Nanobody swaps at the surface of a HigA2-like helix-turn-helix domain

The starting design is a nanobody modelled against a HigA2-like helix-turn-helix domain-containing protein. Both chains are numbered sequentially, without an antibody numbering scheme.

Target: MSTARATATADQLDPPRSSPDLEVRELEKRTRLMRIITRLIAVSDLGSREIARRAGLPVQKISDLLAGRLEHLGVDELHALRRTLELEAP

Starting nanobody: QVQLQESGGGLVQAGGSLRLSCAASGTISNIFSMGWYRQAPGKERELVAGIFLFGILDYADSVKGRFTISRDNAKNTVYLQMNSLKPEDTAVYYCAVVEIVRGGGPDLKRYWGQGTQVTVSS

In silico complex, binder last:
């Protein structure tokens, strides 16, 4: 009973990840995190290896950030960078 | 080796405008950020405006709508247009550049100018 199951209705409900509004909110959060992170890196005394070590990330993730390969950095990794850099703020 | 030279500071009445310039001498191959910081007597140095990696711009809340940062790629120069100046904008303004340098892996090198005084009278 595909029509009674309302499969189209269930399929039309916004899953958490595919809503256009949710995608916009995720992009906005990611952009805000990047703005904060880049500012904190600029004002810190830390080098790339020390940032990676303190954030618990492979140094390749810092290389990816600096080279513009942002698709290799997830939101959780951006949060880790923010936390690490905020602890070093004077 | 890179040296930064600020110019454009001075004395101006409230409501007036100034344009700061920062020229980088030498070769900078890979820029993480270029920006302006300020420090008033007895206060910590704060970011005023910056151009960061990927074209990200950031401004202190206190200057949004009044200050505009820009860069001349051909001259390796960054500018700060300051409009509607207030006495609380009085400070020494510093140019800063963060360069991405290569070695055994990517690293960051930071350069600061000597500063230029901005004084806004009531």
């Amino acid at each position: 009973m595909s029509t009674a199951r309302a499969t189209a209705t269930a399929d039309q409900l916004d899953p958490p990840r595919s809503s256009p509004d949710l995608e916009v909110r995720e992009l906005e959060k990611r952009t805000r995190l990047m703005r904060i992170i880049t500012r904190l890196i600029a004002v810190s005394d830390l080098g790339s290896r020390e940032i990676a070590r303190r954030a618990g990330l492979p140094v390749q993730k810092i290389s990816d950030l600096l080279a513009g390969r942002l698709e290799h950095l997830g939101v959780d990794e951006l949060h880790a960078l923010r936390r690490t850099l905020e602890l070093e703020a004077p | 080796q890179v040296q930064l030279q600020e110019s454009g500071g001075g004395l101006v009445q409230a409501g007036g405008s100034l344009r700061l310039s920062c020229a980088a001498s030498g070769t900078i191959s890979n820029i993480f950020s270029m920006g302006w910081y300020r420090q008033a007597p007895g206060k910590e140095r704060e970011l005023v405006a910056g151009i960061f990696l990927f074209g990200i711009l950031d401004y202190a809340d206190s200057v949004k709508g009044r200050f505009t940062i820009s860069r001349d790629n051909a001259k390796n120069t960054v500018y700060l247009q300051m409009n509607s100046l207030k006495p609380e904008d009085t400070a020494v303004y510093y140019c800063a550049v963060v360069e991405i340098v290569r070695g055994g892996g990517p690293d960051l090198k930071r350069y600061w100018g000597q500063g230029t005084q901005v004084t806004v009278s009531s």

The nanobody's CDR1, CDR2 and framework lie against the target helix carrying R35, T38, R39, A42 and V43. CDR3 reaches the target's S44–S48 stretch and the helix bearing S63 and L66. All structures and binding effects here are computed, and only experiments could confirm them. Each round changes the template, the best design so far.

Round 1. Problem: Binder G104, in CDR3, has no steady target contact. What does G104P do? Solution: Predicted affinity is about the same, so the template stays. Proline makes no steady contact either, and the loop appears to tolerate its rigid ring.

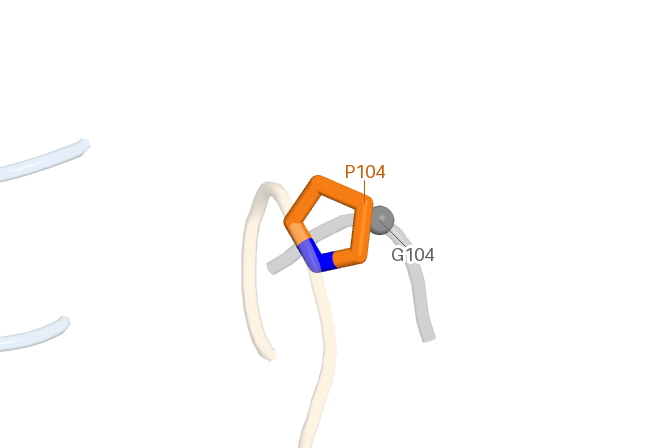
G104P is shown with old in gray and new in orange; target residues, blue in the close-ups, are too distant to appear here. Throughout, dashed lines are the polar contacts of just the one model drawn; some don't hold up in repeat predictions, and the text doesn't count them.

Round 2. Problem: Binder L57, in CDR2, hydrogen-bonds through its backbone to target R35, while G104 sits free. How does L57D/G104W fare? Solution: Computed binding hardly moves, and neither swap is kept. D57 only grazes R35 despite their opposite charges, and W104 finds no steady partner.

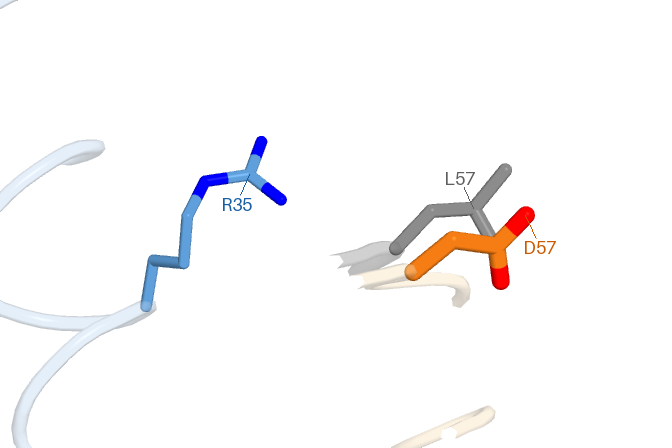
L57D is shown beside target R35.

Round 3. Problem: In CDR2, binder I56 rests on target M34 and R35, beside L57 and its backbone bond to R35. What follows from I56T/L57R? Solution: The pair is predicted to boost binding and enters the template. T56 packs on R35 without M34, and R57 preserves the backbone bond. More polar side chains may suit this edge, but this round cannot separate the swaps.

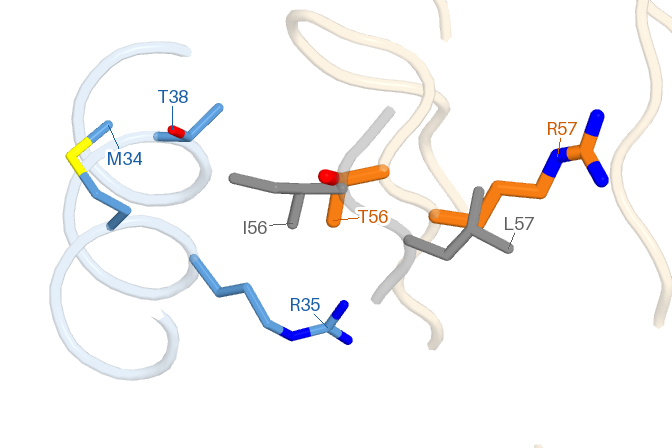
I56T/L57R is shown with target M34, R35 and T38.

Round 4. Problem: Binder R110, in CDR3, hydrogen-bonds to the backbone of target I41, S44 and L46 and to the S44 side chain, and packs on D45. What happens with R110N? Solution: Computed binding goes down sharply, and the swap is dropped. No reliable pose emerges. Arginine's long, positive side chain suits backbone carbonyls at a helix end, which asparagine probably cannot reach.

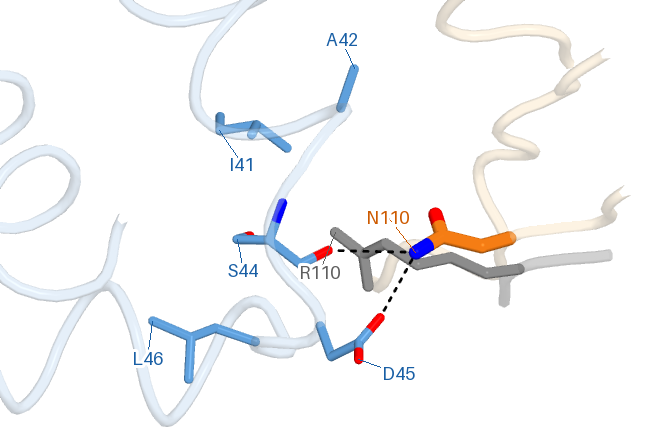
R110N is shown with target I41, A42 and S44–L46.

Round 5. Problem: Binder S33, in CDR1, only brushes target A42. Does S33A matter? Solution: The prediction is essentially level, leaving the template unchanged. Alanine brushes A42 too, so the hydroxyl seems dispensable. Elsewhere, binder D58 loses a salt bridge to target R35.

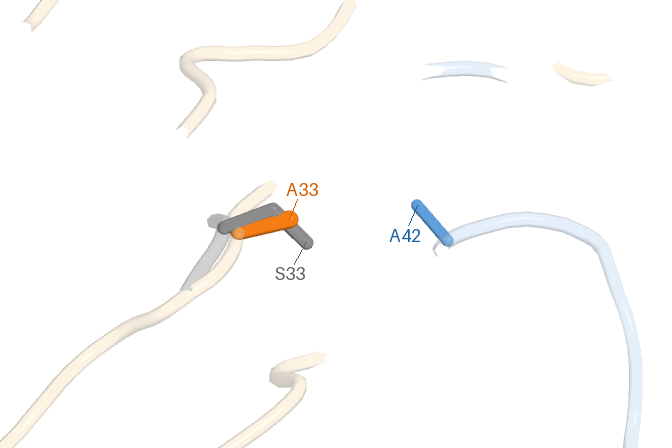
S33A is shown beside target A42.

Round 6. Problem: Binder F52, in CDR2, lies across target T38, R39 and A42, while R110 bonds around target S44. What does F52V/R110N do? Solution: The variant comes out far behind in the prediction and is discarded. Its placement is uncertain. Valine offers less packing surface, but R110N alone already does comparable damage, so the cost of F52V is unknown.

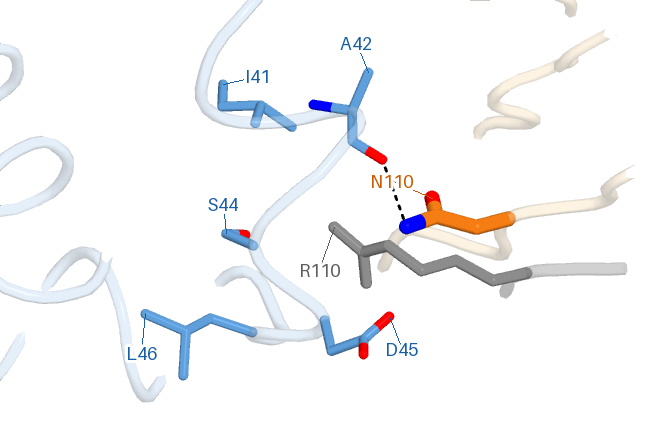
R110N is shown against target I41, A42 and S44–L46.

Round 7. Problem: Binder T56 packs on target R35. What is the effect of T56I, with R57 still in place? Solution: Predicted affinity is lower, so threonine stays. I56 regains target M34, and binder F54 touches it too, so the added contacts do not explain the drop. The comparison suggests that threonine contributes to the gain in round 3.

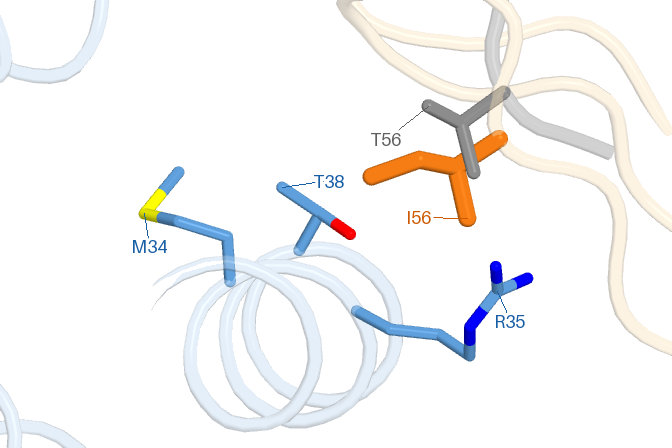
T56I is shown with target M34, R35 and T38.

Round 8. Problem: Binder F32, in CDR1, packs on target T38, I41, A42 and L66, and CDR3's V98 skims A42. How does F32N/V98N fare? Solution: It is predicted to bind much more weakly and is set aside. The pose shifts, with N32 and N98 bonding to the backbone of target L66 and A42, respectively. Binder R110 moves toward target A42 and V43, losing I41, D45 and the S44 side-chain bond. Polar bonds seem a poor substitute for nonpolar packing here, though neither swap is isolated.

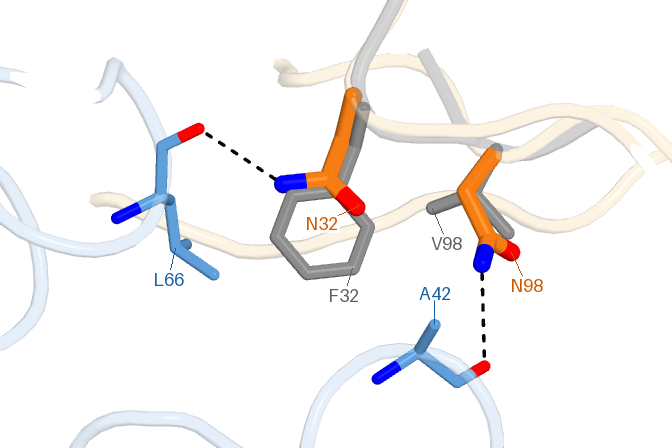
F32N/V98N is shown with target A42 and L66, the old binder overlaid on the new pose.

Round 9. Problem: Binder L108, in CDR3, packs on target L66. What does L108V bring? Solution: Computed binding goes down steeply, so leucine remains. Valine still touches L66, but binder F32 and F52 lose target A42, and binder L53 loses L66. Despite new contacts from binder V98, D107 and R110, the shorter side chain may unsettle the nonpolar core.

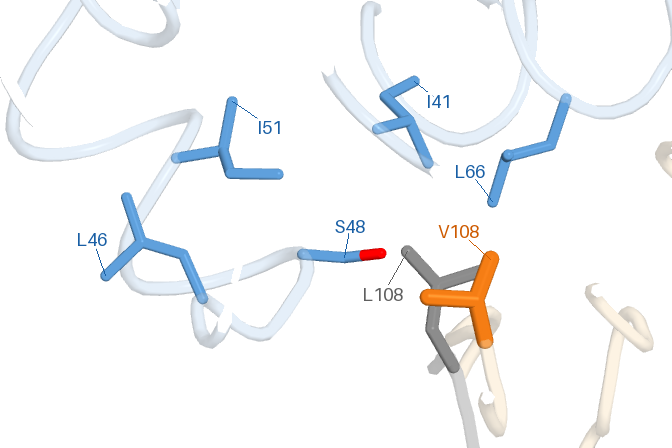
L108V is shown among target I41, L46, S48, I51 and L66.

Round 10. Problem: Binder G105, in CDR3, makes only glancing contact with target R49. What comes of G105V? Solution: Predicted affinity is higher, and valine joins the template. It packs on target R49 and V59, probably covering surface that glycine leaves bare. Binder D107 gains a bond to the target's S48 side chain, while G104 loses a backbone bond to R49.

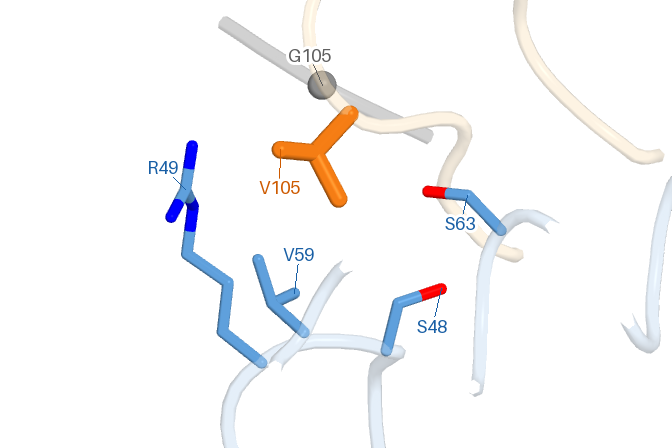
G105V is shown with target S48, R49, V59 and S63.

Round 11. Problem: Binder G104, now next to V105, has no lasting target contact. What does G104P do here? Solution: Computed binding is roughly unchanged, and glycine stays. Proline again finds no partner, suggesting that this position lies outside the interface.

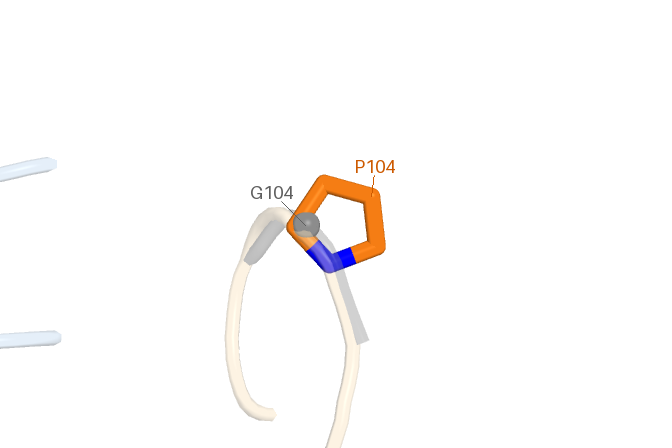
G104P is shown with no target residue close enough to draw.

Round 12. Problem: Binder S33 grazes target A42, and CDR3's D107 hydrogen-bonds to both the backbone and side chain of target S48. How does S33D/D107S fare? Solution: The pair is predicted to diminish binding greatly and is not kept. It yields no dependable pose. Serine may be too short to hold S48, or the charge at 33 may sit badly near A42.

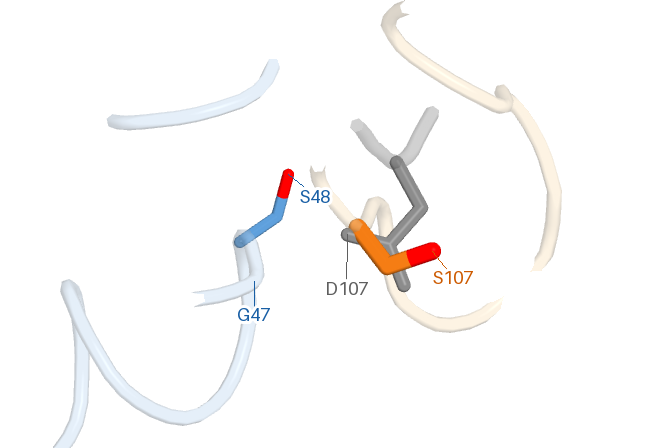
D107S is overlaid on the template's pose beside target G47 and S48.

Round 13. Problem: Binder I100, in CDR3, rests against target L66. What happens with I100Q? Solution: Predicted affinity is much lower, so isoleucine stays. Glutamine still packs on L66, but binder D107 loses its bond to the target's S48 side chain. A polar amide probably suits this greasy patch poorly.

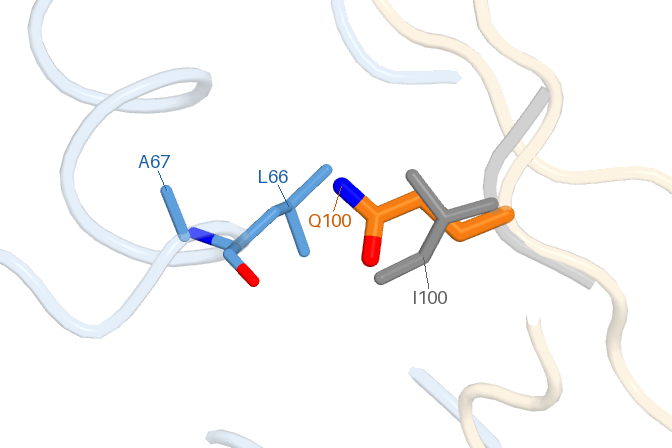
I100Q is shown with target L66 and A67.

Round 14. Problem: Binder D107 is hydrogen-bonded to target S48. What does D107L do? Solution: The variant is predicted to bind far more weakly and is dropped. Leucine barely reaches S48, although binder P106 gains packing on target L66. Similar in size to aspartate, leucine cannot accept hydrogen bonds with its side chain, which likely explains the loss.

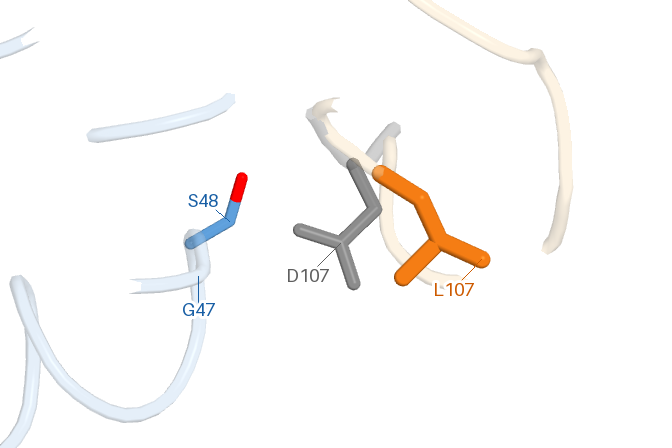
D107L is shown beside target G47 and S48.

Round 15. Problem: Binder P106, in CDR3, packs on target S63 and bonds through its backbone to S48. What follows from P106L? Solution: Computed binding goes up, and the swap is carried forward. L106 keeps the S48 bond, adds a backbone bond to S63 and packs on S63, L66 and A67. Binder V105 trades target R49 for S63. Leucine's longer reach and its backbone NH, which proline lacks, may both help.

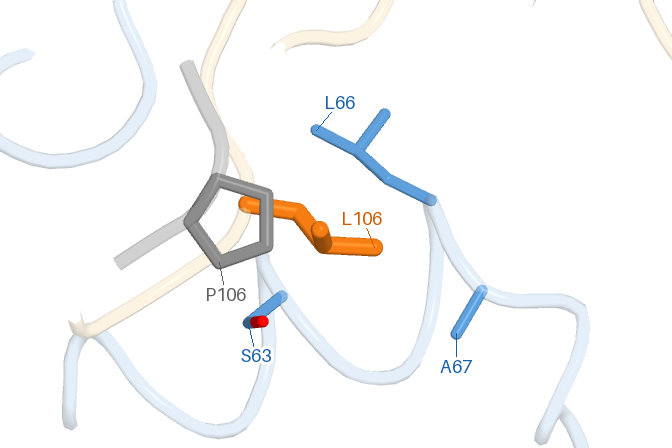
P106L is shown with target S63, L66 and A67.

Round 16. Problem: Binder R110 still bonds to target I41, S44 and L46 and leans on D45. With V105 and L106 present, what does R110N do? Solution: It comes out far behind in the prediction, so arginine stays. Again no trustworthy pose appears. The added CDR3 packing apparently cannot replace arginine's bonds.

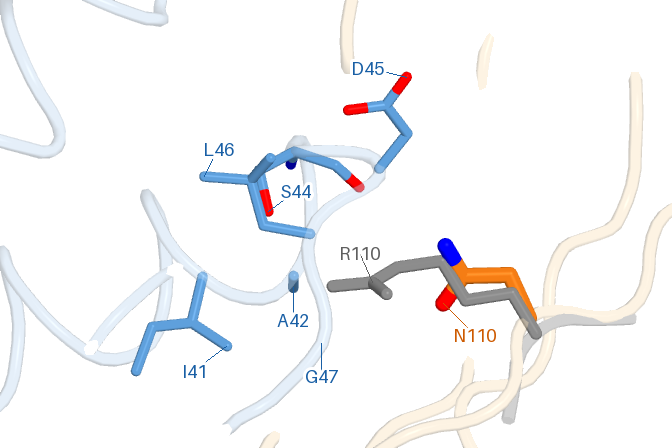
R110N is overlaid on the template's pose near target I41, A42 and S44–G47.

Round 17. Problem: Binder L106 covers target S63, L66 and A67, with backbone bonds to S48 and S63. How does L106Y compare? Solution: Predicted affinity holds about steady, and leucine is retained. Tyrosine makes the same contacts, while binder F54 loses target G68. There seems to be room for a ring but no reward for it.

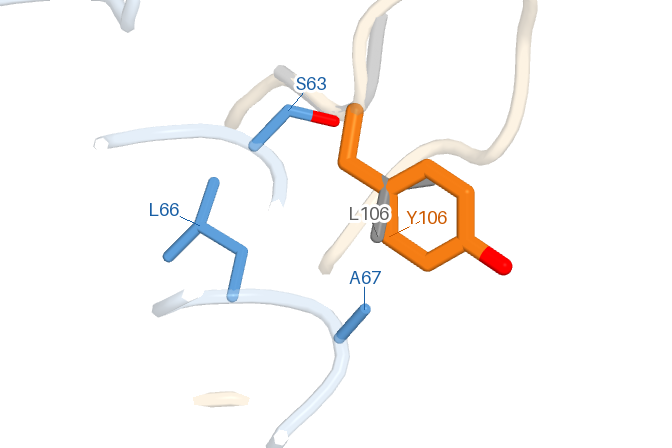
L106Y is shown with target S63, L66 and A67.

Round 18. Problem: Binder F52 packs on target T38, R39 and A42, and V105 on target V59 and S63. What is the result of F52T/V105T? Solution: Computed binding goes down heavily, and both swaps are discarded. The complex cannot be placed with confidence. Each threonine reduces nonpolar surface, so either or both could be responsible.

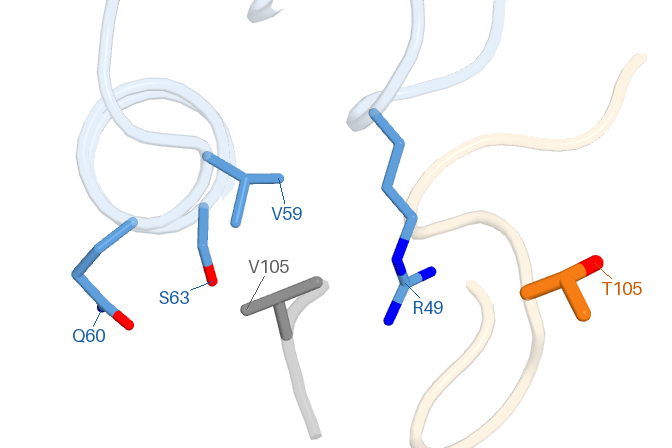
V105T is overlaid on the template's pose near target R49, V59, Q60 and S63.

Round 19. Problem: Binder L108 now shares target L66 with L106. What does L108V do in this setting? Solution: The swap is predicted to diminish binding, less severely than in round 9, and is left out. Valine keeps touching L66, and binder D107 gains packing on target G47 and S48. These contacts do not explain the loss, though valine may fill the space less well.

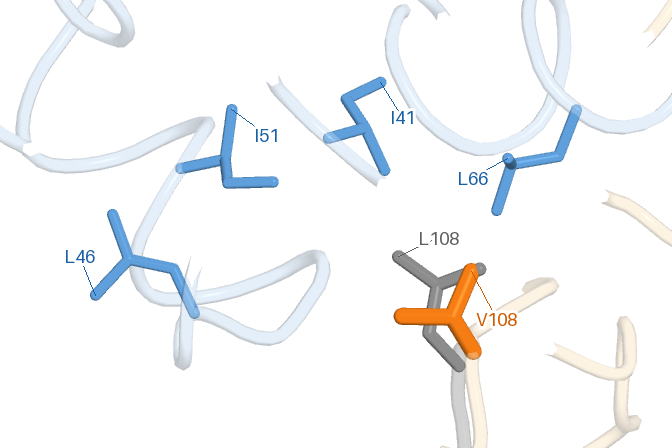
L108V is shown among target I41, L46, I51 and L66.

The best design is the template from round 15, carrying I56T/L57R/G105V/P106L. It is predicted to bind far more tightly than the starting nanobody, with a confidently modelled interface.

Final nanobody: QVQLQESGGGLVQAGGSLRLSCAASGTISNIFSMGWYRQAPGKERELVAGIFLFGTRDYADSVKGRFTISRDNAKNTVYLQMNSLKPEDTAVYYCAVVEIVRGGVLDLKRYWGQGTQVTVSS

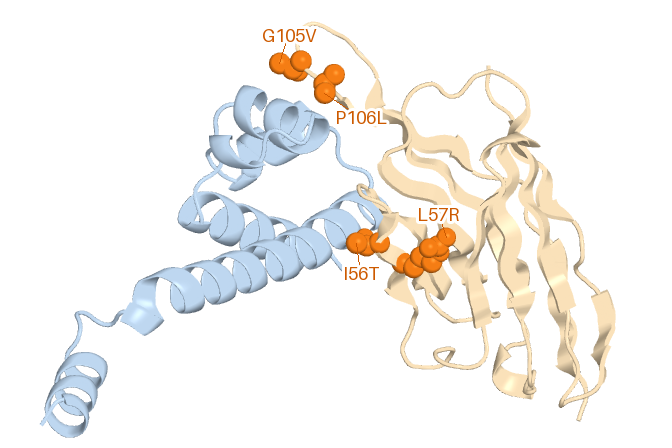
The final complex shows the target in pale blue, the binder in pale orange and the changed side chains as orange spheres.

The predictions favor a nonpolar core with polar anchors. Around target L66, they favor isoleucine at binder 100, leucine at 108 and leucine or tyrosine at 106, with valine at 105 reaching target V59 and S63. Binder F32 and F52 cover the helix around target T38 and A42, though neither is tested alone. The anchors are binder R110, for the target backbone at I41, S44 and L46, and D107, for target S48. Near target R35, threonine is preferred to isoleucine at binder 56, while 104 tolerates proline and 33 alanine. The predictions argue against shortening R110 or L108, making I100 polar, or replacing D107 with a nonpolar side chain.